# Fitting a nanobody to an HTH HARE-type domain

A surface crowded with lysines and glutamates poses an awkward chemical problem. Its charges are comfortable in water, and a binder must make up for the water it displaces. Such a surface, with a few hydrophobic residues among the charges, is the site here, on an HTH HARE-type domain-containing protein from Candidatus Edwardsbacteria.

Target sequence: MEIVRKAPAALNLLWKEGFFKKDKSIAEVETVLHEKGYNFGSATRKALERTKFLMQKGERGNRRFIQKHPYVEIKNEKHK

Starting nanobody: QVQLVESGGGLVQPGRSLRLSCAASGYISTKWSRAWYRQAPGKQRELVASIYSGGTTDYADSVKGRFTISRDNGKNTVYLQMNSLKPEDTAVYYCNVPAEDYWGQGTQVTVSS

Folding the sequences together gives this model.
């Protein structure tokens, strides 16, 4: 199974779970991904830098990532 | 459909502690995060604490240092230890599985002298 192919999808799940409501370092992202059983190596950083729902904050070597907006999902709740 | 049932709420004096539990009636993947929300009268429901797979946690600033979320995957149960309770913590507390959008019915916590 190719672990690397899931980095963008894994970030989307973290966004859905509210993980990026507060800014996070790459190390914090890697920690939670490893806890889920994912290890994407350098692909994690690349995905974080390319992800459209995140903005980057901080200086080189201290990048942090926070969601630009709350998770956007297609509504499937019974009432709304 | 999985049902979530919260327990452990009640009336307590400020400064005291409560422990909430959230049991599930069916399988919930251990890879999914679990969360506690609360809603006070006249206010929007707010995230209190989250626990991610493997044990990483996040807390609302208002409860950080006083509340601790934990999980027991073997019992399919999530806990919220609430220490140093304040009147501002009065609310209905709900457990939630964000990835599946499962919610419990809520348990009332009232902190009052």
């Amino acid at each position: 199974m190719e672990i690397v192919r899931k980095a963008p999808a894994a970030l989307n799940l973290l966004w859905k779970e509210g993980f990026f409501k507060k800014d996070k370092s790459i190390a914090e992202v890697e920690t939670v991904l490893h806890e889920k059983g994912y290890n994407f190596g350098s692909a994690t950083r690349k995905a974080l830098e390319r992800t459209k729902f995140l903005m980057q904050k901080g200086e080189r070597g201290n990048r942090r990532f926070i969601q630009k907006h709350p998770y956007v999902e297609i509504k499937n709740e019974k009432h709304k | 459909q999985v049902q979530l049932v919260e327990s452990g709420g009640g009336l307590v004096q400020p400064g005291r502690s409560l422990r909430l539990s959230c049991a599930a009636s069916g399988y919930i993947s251990t890879k999914w995060s679990r969360a506690w929300y609360r809603q006070a009268p006249g206010k929007q429901r707010e995230l209190v604490a989250s626990i991610y797979s493997g044990g990483t946690t996040d807390y609302a600033d208002s409860v950080k240092g006083r509340f601790t979320i934990s999980r027991d995957n073997g019992k399919n149960t999530v806990y919220l230890q609430m220490n140093s309770l304040k009147p501002e913590d009065t609310a209905v507390y709900y457990c939630n599985v964000p990835a599946e959008d499962y919610w419990g019915q809520g348990t009332q916590v009232t902190v009052s002298s």

All structures and binding effects below come from computation, not from measurement. Each mutant is compared with the parent, meaning the best design so far. Residues are numbered sequentially along each chain, not by an antibody scheme, and every swap is in the nanobody.

## 1. What does S33R+Y59H+D101S do?

This mutant is expected to reduce affinity. It changes all three binding loops, adding arginine to CDR1, putting histidine in CDR2 and removing an acid from CDR3. Neither it nor the starting design can be placed reliably on the target, so contacts cannot explain the result.

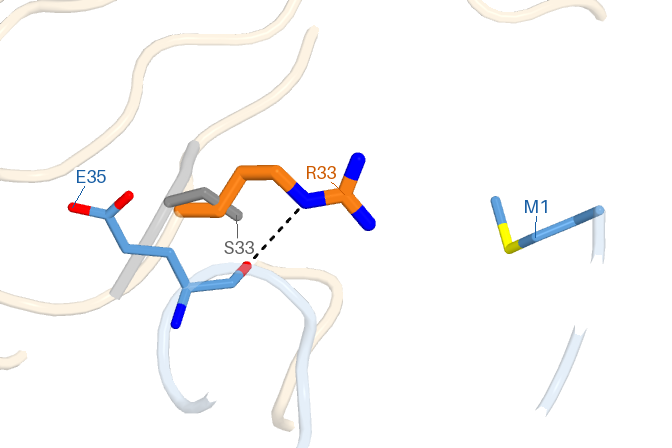
S33R near target Met1 and Glu35, with the old binder overlaid on the new pose, the old side chain gray, the new one orange and target residues blue. These views use one predicted model apiece and draw its polar contacts as dashes; the text goes by what most predictions agree on, which may be fewer bonds.

## 2. How does W32I fare in CDR1?

Predicted binding is weaker. A broad aromatic ring gives way to a smaller, branched hydrocarbon, but with the binding geometry still uncertain, the loss cannot be traced to any contact.

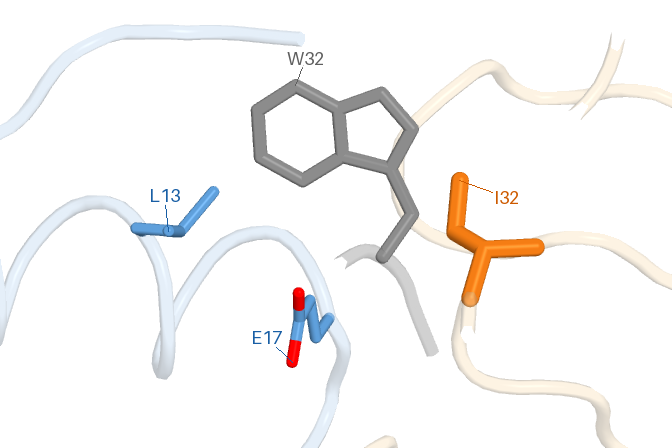
W32I beside target Leu13 and Glu17.

## 3. What happens with S53H in CDR2?

The swap is computed to be unfavorable. Histidine puts a polar ring where serine has a small hydroxyl, and neither version gives a trustworthy picture of the interface.

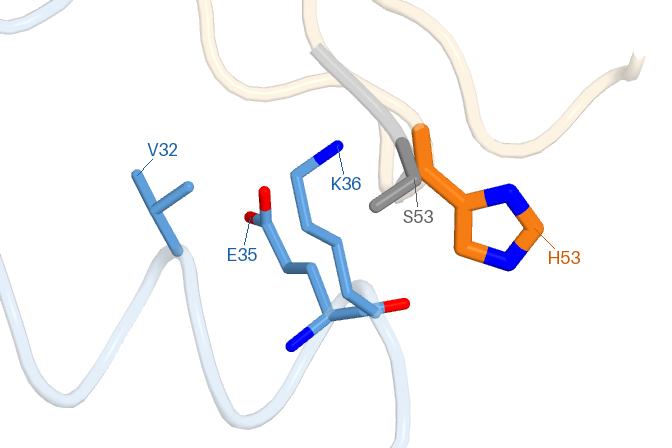
S53H with target Val32, Glu35 and Lys36.

## 4. What about S53K?

Lysine is also expected to reduce affinity, again without a dependable structure. Two larger residues have now done worse than serine, which may mean that this position has little room.

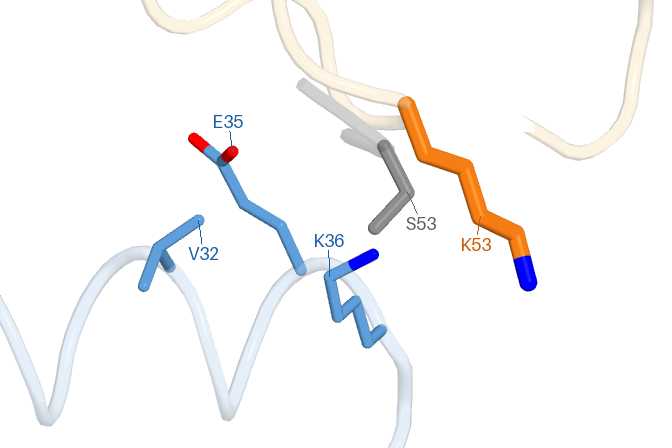
S53K with target Val32, Glu35 and Lys36.

## 5. Where does W32L lead?

Predicted binding is stronger, and this mutant becomes the parent. The nanobody now takes up a well-defined position, with its Leu32 resting against target Met1 and Leu13.

A hydrocarbon side chain is a natural partner for those two greasy residues. Yet isoleucine has the same size and does worse than tryptophan, so shape probably matters as well: leucine branches one carbon farther from the backbone.

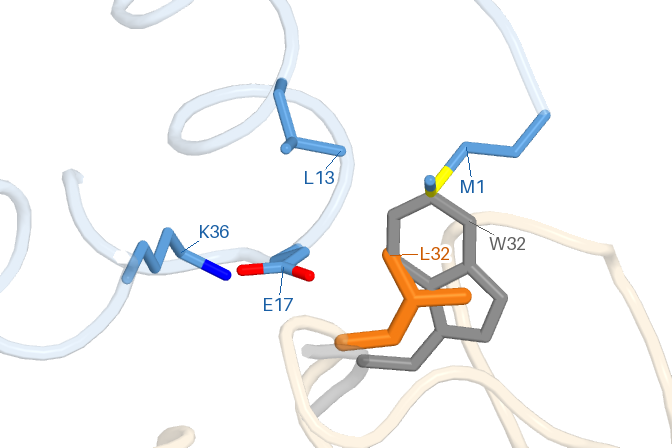
W32L among target Met1, Leu13, Glu17 and Lys36.

## 6. What comes of K31R+D58N?

The pair is expected to reduce affinity sharply. In the parent, Lys31 hydrogen-bonds with target Lys36, and Asp58 forms a salt bridge with target Lys24. The mutant has no clear binding mode. Neutral asparagine cannot keep the salt bridge, a plausible cause, though the bulkier arginine could contribute.

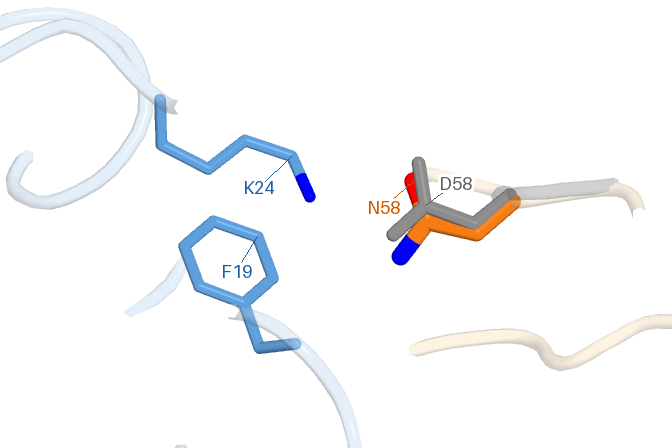
D58N overlaid on the parent's pose, near target Phe19 and Lys24.

## 7. How does K31Y+A99V compare?

It is computed to be unfavorable, and the nanobody's placement becomes uncertain. The parent's Lys31 and Ala99 use their backbones to hydrogen-bond with target Lys36 and Lys16, respectively. A ring or a branched side chain might disturb such close approaches, but the two effects cannot be separated.

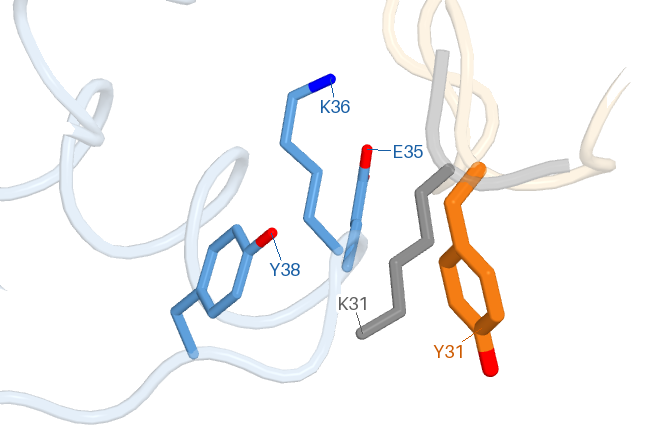
K31Y overlaid on the parent's pose, near target Glu35, Lys36 and Tyr38.

## 8. What does S53A+T56H change?

Predicted binding is much stronger, and both swaps are carried forward. The parent's Ser53 hydrogen-bonds to the backbone of target Glu35 and Lys36, whereas Ala53 simply sits against that glutamate. The parent's Thr56 touches target Val32 and bonds to Glu35, while His56 lies against target Phe19 and Lys24.

Other nanobody contacts shift too. Tyr52 leaves target Val32 for Glu17 and gains a hydrogen bond to the backbone of target Gly18. Lys31 moves its side-chain bond from the backbone of target Lys36 to that of Glu35, and Gly54 loses its backbone bond to target Glu35.

Histidine's ring may suit the aromatic and lysine side chains it meets, and alanine fits the idea that position 53 is cramped. Neither swap can take the credit alone.

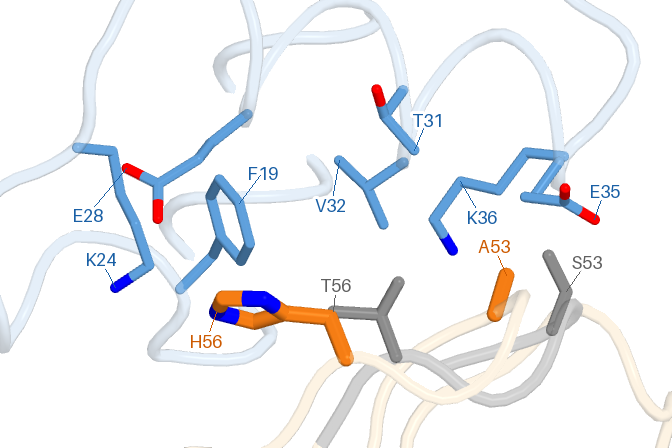
S53A+T56H with target Phe19, Lys24, Val32, Glu35 and Lys36.

## 9. What is the effect of G54Y+A99G?

The combination is computed to be strongly unfavorable and leaves the complex poorly defined. The parent's Gly54 only grazes target Glu35, but that need not mean there is room for tyrosine. Glycine at position 99 may also loosen the CDR3 backbone that bonds to target Lys16.

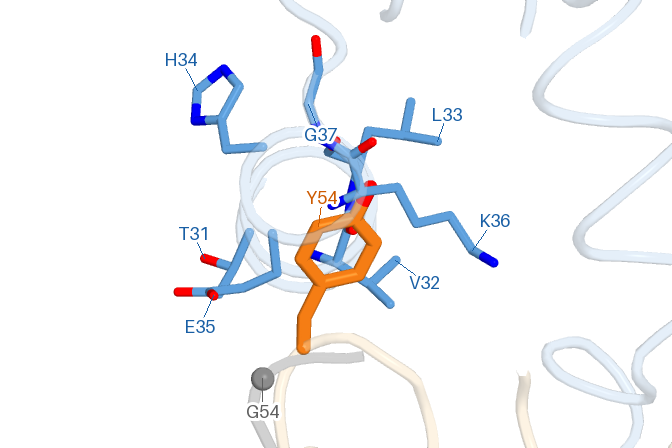
G54Y overlaid on the parent's pose, along target Thr31 through Gly37.

## 10. How does CDR3 respond to P98H?

Predicted binding is much weaker. The parent's Pro98 nestles against target Glu17, while the mutant finds no convincing fit. Proline restricts the backbone, so it may both supply a compact contact and hold neighboring Ala99 in place for its hydrogen bond.

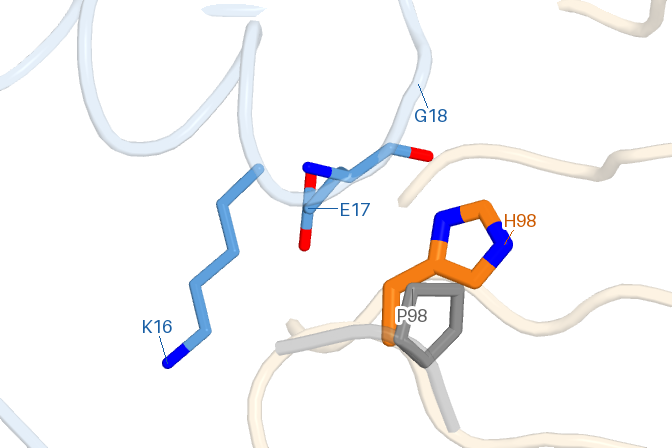
P98H overlaid on the parent's pose, near target Lys16, Glu17 and Gly18.

## 11. What follows from K31E+Y52L?

A large drop in affinity is expected, and the new contacts cannot be assigned. The parent's Tyr52 lies against target Glu17 and Phe19 and bonds to the backbone of Gly18 and Phe19. Leucine lacks both its flat ring and its hydroxyl. The other swap puts a negative charge near target Glu35, which could repel it.

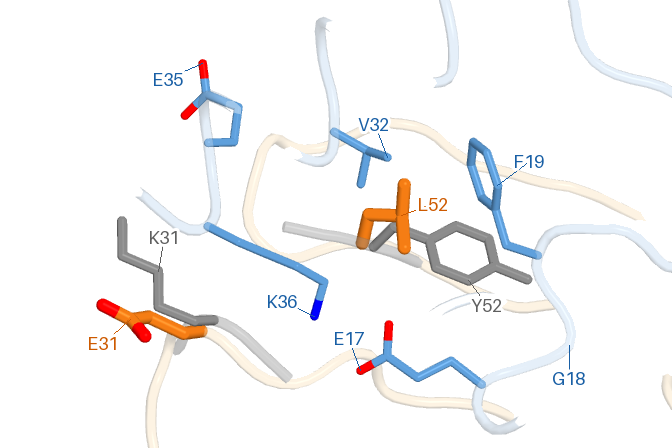
K31E+Y52L overlaid on the parent's pose, near target Glu17, Phe19, Glu35 and Lys36.

## 12. How does D58E+P98K turn out?

This mutant is computed to be highly unfavorable, with no settled orientation. Glutamate keeps the charge of the nanobody's Asp58, but its extra carbon may spoil the fit against target Lys22 and Lys24. Losing the proline beside target Glu17 could also explain the result by itself.

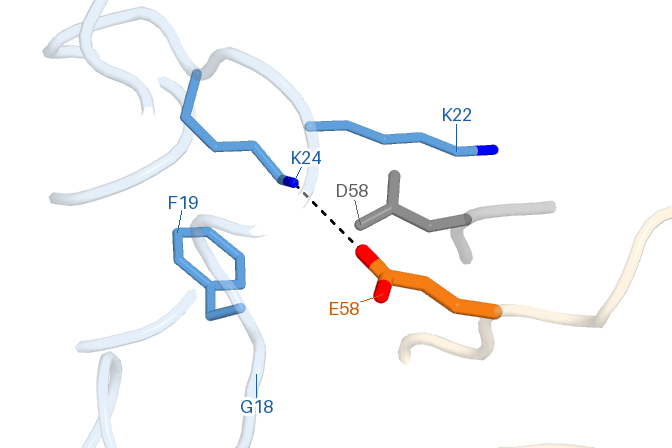
D58E with target Gly18, Phe19, Lys22 and Lys24.

## 13. What does Y59F+P98R+A99S bring?

Predicted binding is far weaker, and the interface is no longer clear. The parent's Tyr59 and Ala99 bond to target Lys22 and Lys16 through backbone atoms, which their replacements still have. That makes the lost proline the leading suspect, even though arginine could in principle pair with target Glu17.

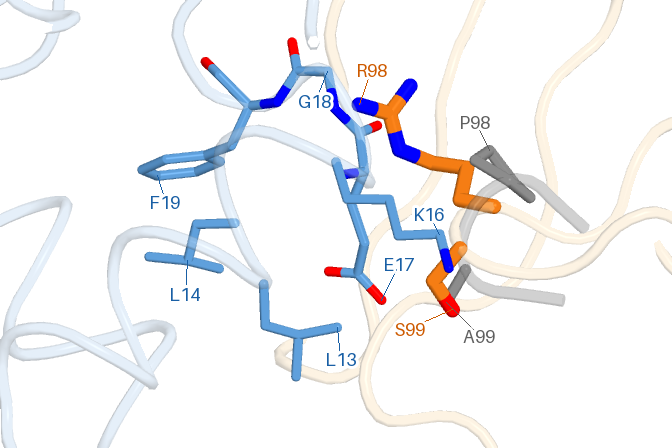
P98R+A99S overlaid on the parent's pose, near target Leu13, Lys16 and Glu17.

## 14. What about Y52E+Y59F?

These swaps are expected to reduce affinity greatly, and the modelled complex is unreliable. Glutamate removes the ring at position 52 and brings a like charge toward target Glu17. That seems more disruptive than trimming a hydroxyl from the nanobody's Tyr59, although Y59F is never tested alone.

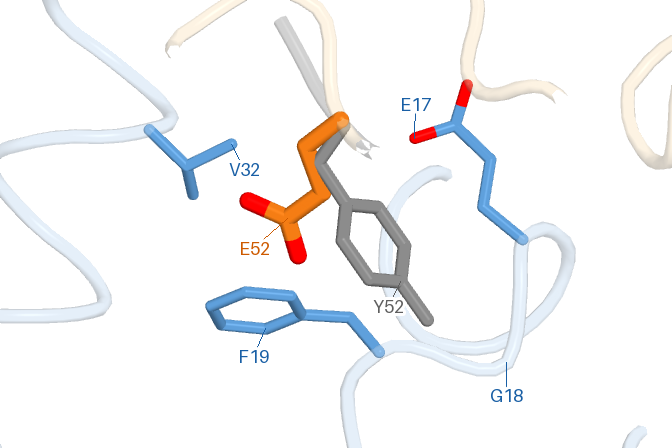
Y52E overlaid on the parent's pose, near target Glu17, Gly18 and Phe19.

## 15. Where does S33K+Y59D+A99G lead?

The trio is computed to be strongly unfavorable. In the parent, all three positions make backbone hydrogen bonds, to target Glu17, Lys22 and Lys16, respectively. A long lysine might crowd the first, and glycine might loosen the last, but the mutant's placement is too doubtful to tell.

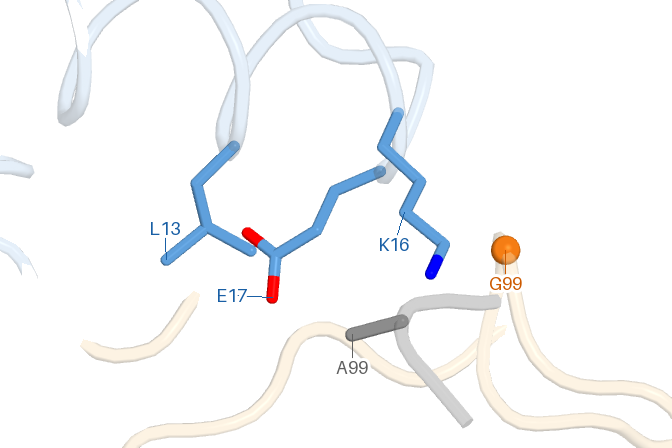
A99G overlaid on the parent's pose, near target Leu13, Lys16 and Glu17.

## 16. How does S33T+Y52L fare?

Predicted binding is much weaker, with no well-supported arrangement. Both parent residues touch target Glu17, and the swaps add a methyl group at one and remove the ring from the other. Leucine at position 52 has now appeared in two large losses, which is suggestive without isolating it.

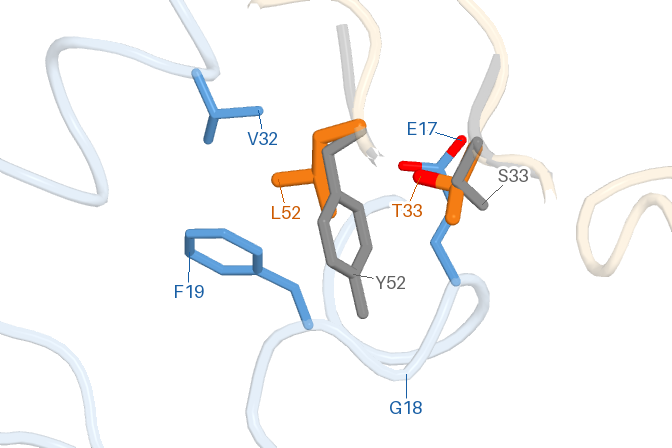
S33T+Y52L overlaid on the parent's pose, near target Glu17, Gly18 and Phe19.

## 17. What does Y52H do on its own?

It is expected to reduce affinity substantially, and the binding geometry becomes unclear. This single swap shows that position 52 is sensitive. Histidine's smaller, more polar ring probably covers target Glu17 and Phe19 less well than tyrosine does.

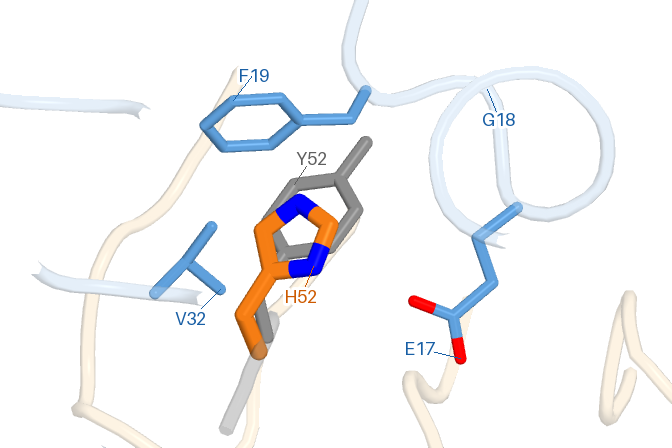
Y52H overlaid on the parent's pose, near target Glu17, Gly18 and Phe19.

## 18. What happens with K31I+S33A+Y52F?

The mutant is expected to enhance affinity, and all three swaps are kept. Ile31 gives up lysine's bond to the backbone of target Glu35 but retains the packing and backbone hydrogen bond with target Lys36. Ala33 preserves both of serine's contacts with target Glu17. Phe52 loses tyrosine's hydrogen bonds and lies across target Glu17, Gly18 and Phe19. Nearby, the nanobody's Ala53 gains contact with target Lys36.

Each swap removes a polar group while keeping the packing. Those groups may have cost more to pull out of water than they repaid, though the individual contributions are unknown.

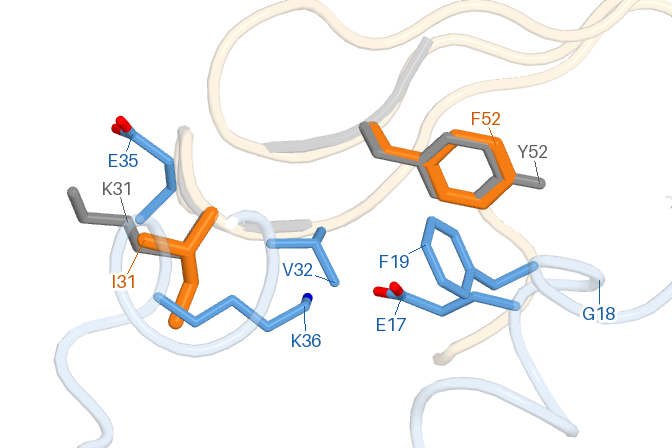
K31I+Y52F with target Glu17, Gly18, Phe19, Glu35 and Lys36.

## What this target wants from a binder

The best design is mutant 18, which carries K31I+W32L+S33A+Y52F+S53A+T56H. Its predicted binding is much stronger than that of the starting nanobody, and its interface is modelled with confidence.

Final sequence: QVQLVESGGGLVQPGRSLRLSCAASGYISTILARAWYRQAPGKQRELVASIFAGGHTDYADSVKGRFTISRDNGKNTVYLQMNSLKPEDTAVYYCNVPAEDYWGQGTQVTVSS

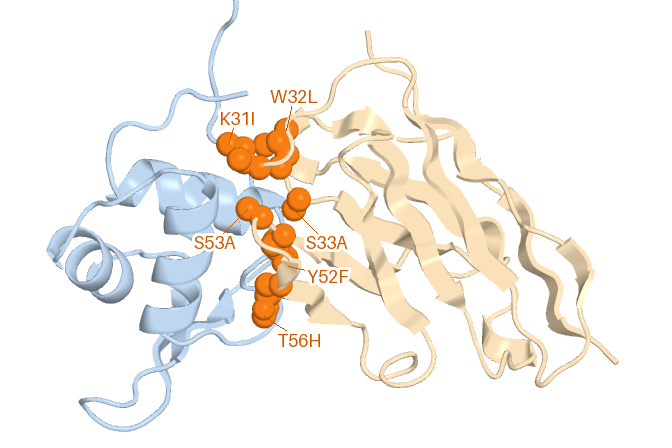
The final complex, with the target pale blue, the nanobody pale orange and side chains that differ from the start as orange spheres.

The predictions favor nonpolar packing, even against this charged surface. Nanobody position 52 does best with a six-membered aromatic ring over target Glu17 through Phe19. The favored combination also has alanines at 33 and 53, isoleucine at 31 against target Lys36, and histidine at 56 against target Phe19 and Lys24. Leucine is preferred at 32, although it is not among the final model's main contacts.

Polar contacts complete the modelled interface. Nanobody Asp58 and framework Asp61 form salt bridges with target Lys24 and Lys22, respectively, while framework Leu47 leans on target Lys21. The backbones of nanobody residues 31, 33, 59 and 99 supply hydrogen bonds, with Pro98 probably bracing CDR3.

Single swaps argue against isoleucine at 32, histidine or lysine at 53, and histidine at 52 or 98. Combined swaps suggest, less firmly, that predicted binding is best served by leaving Gly54, Asp58, Tyr59 and Ala99 alone and avoiding bulk at 33.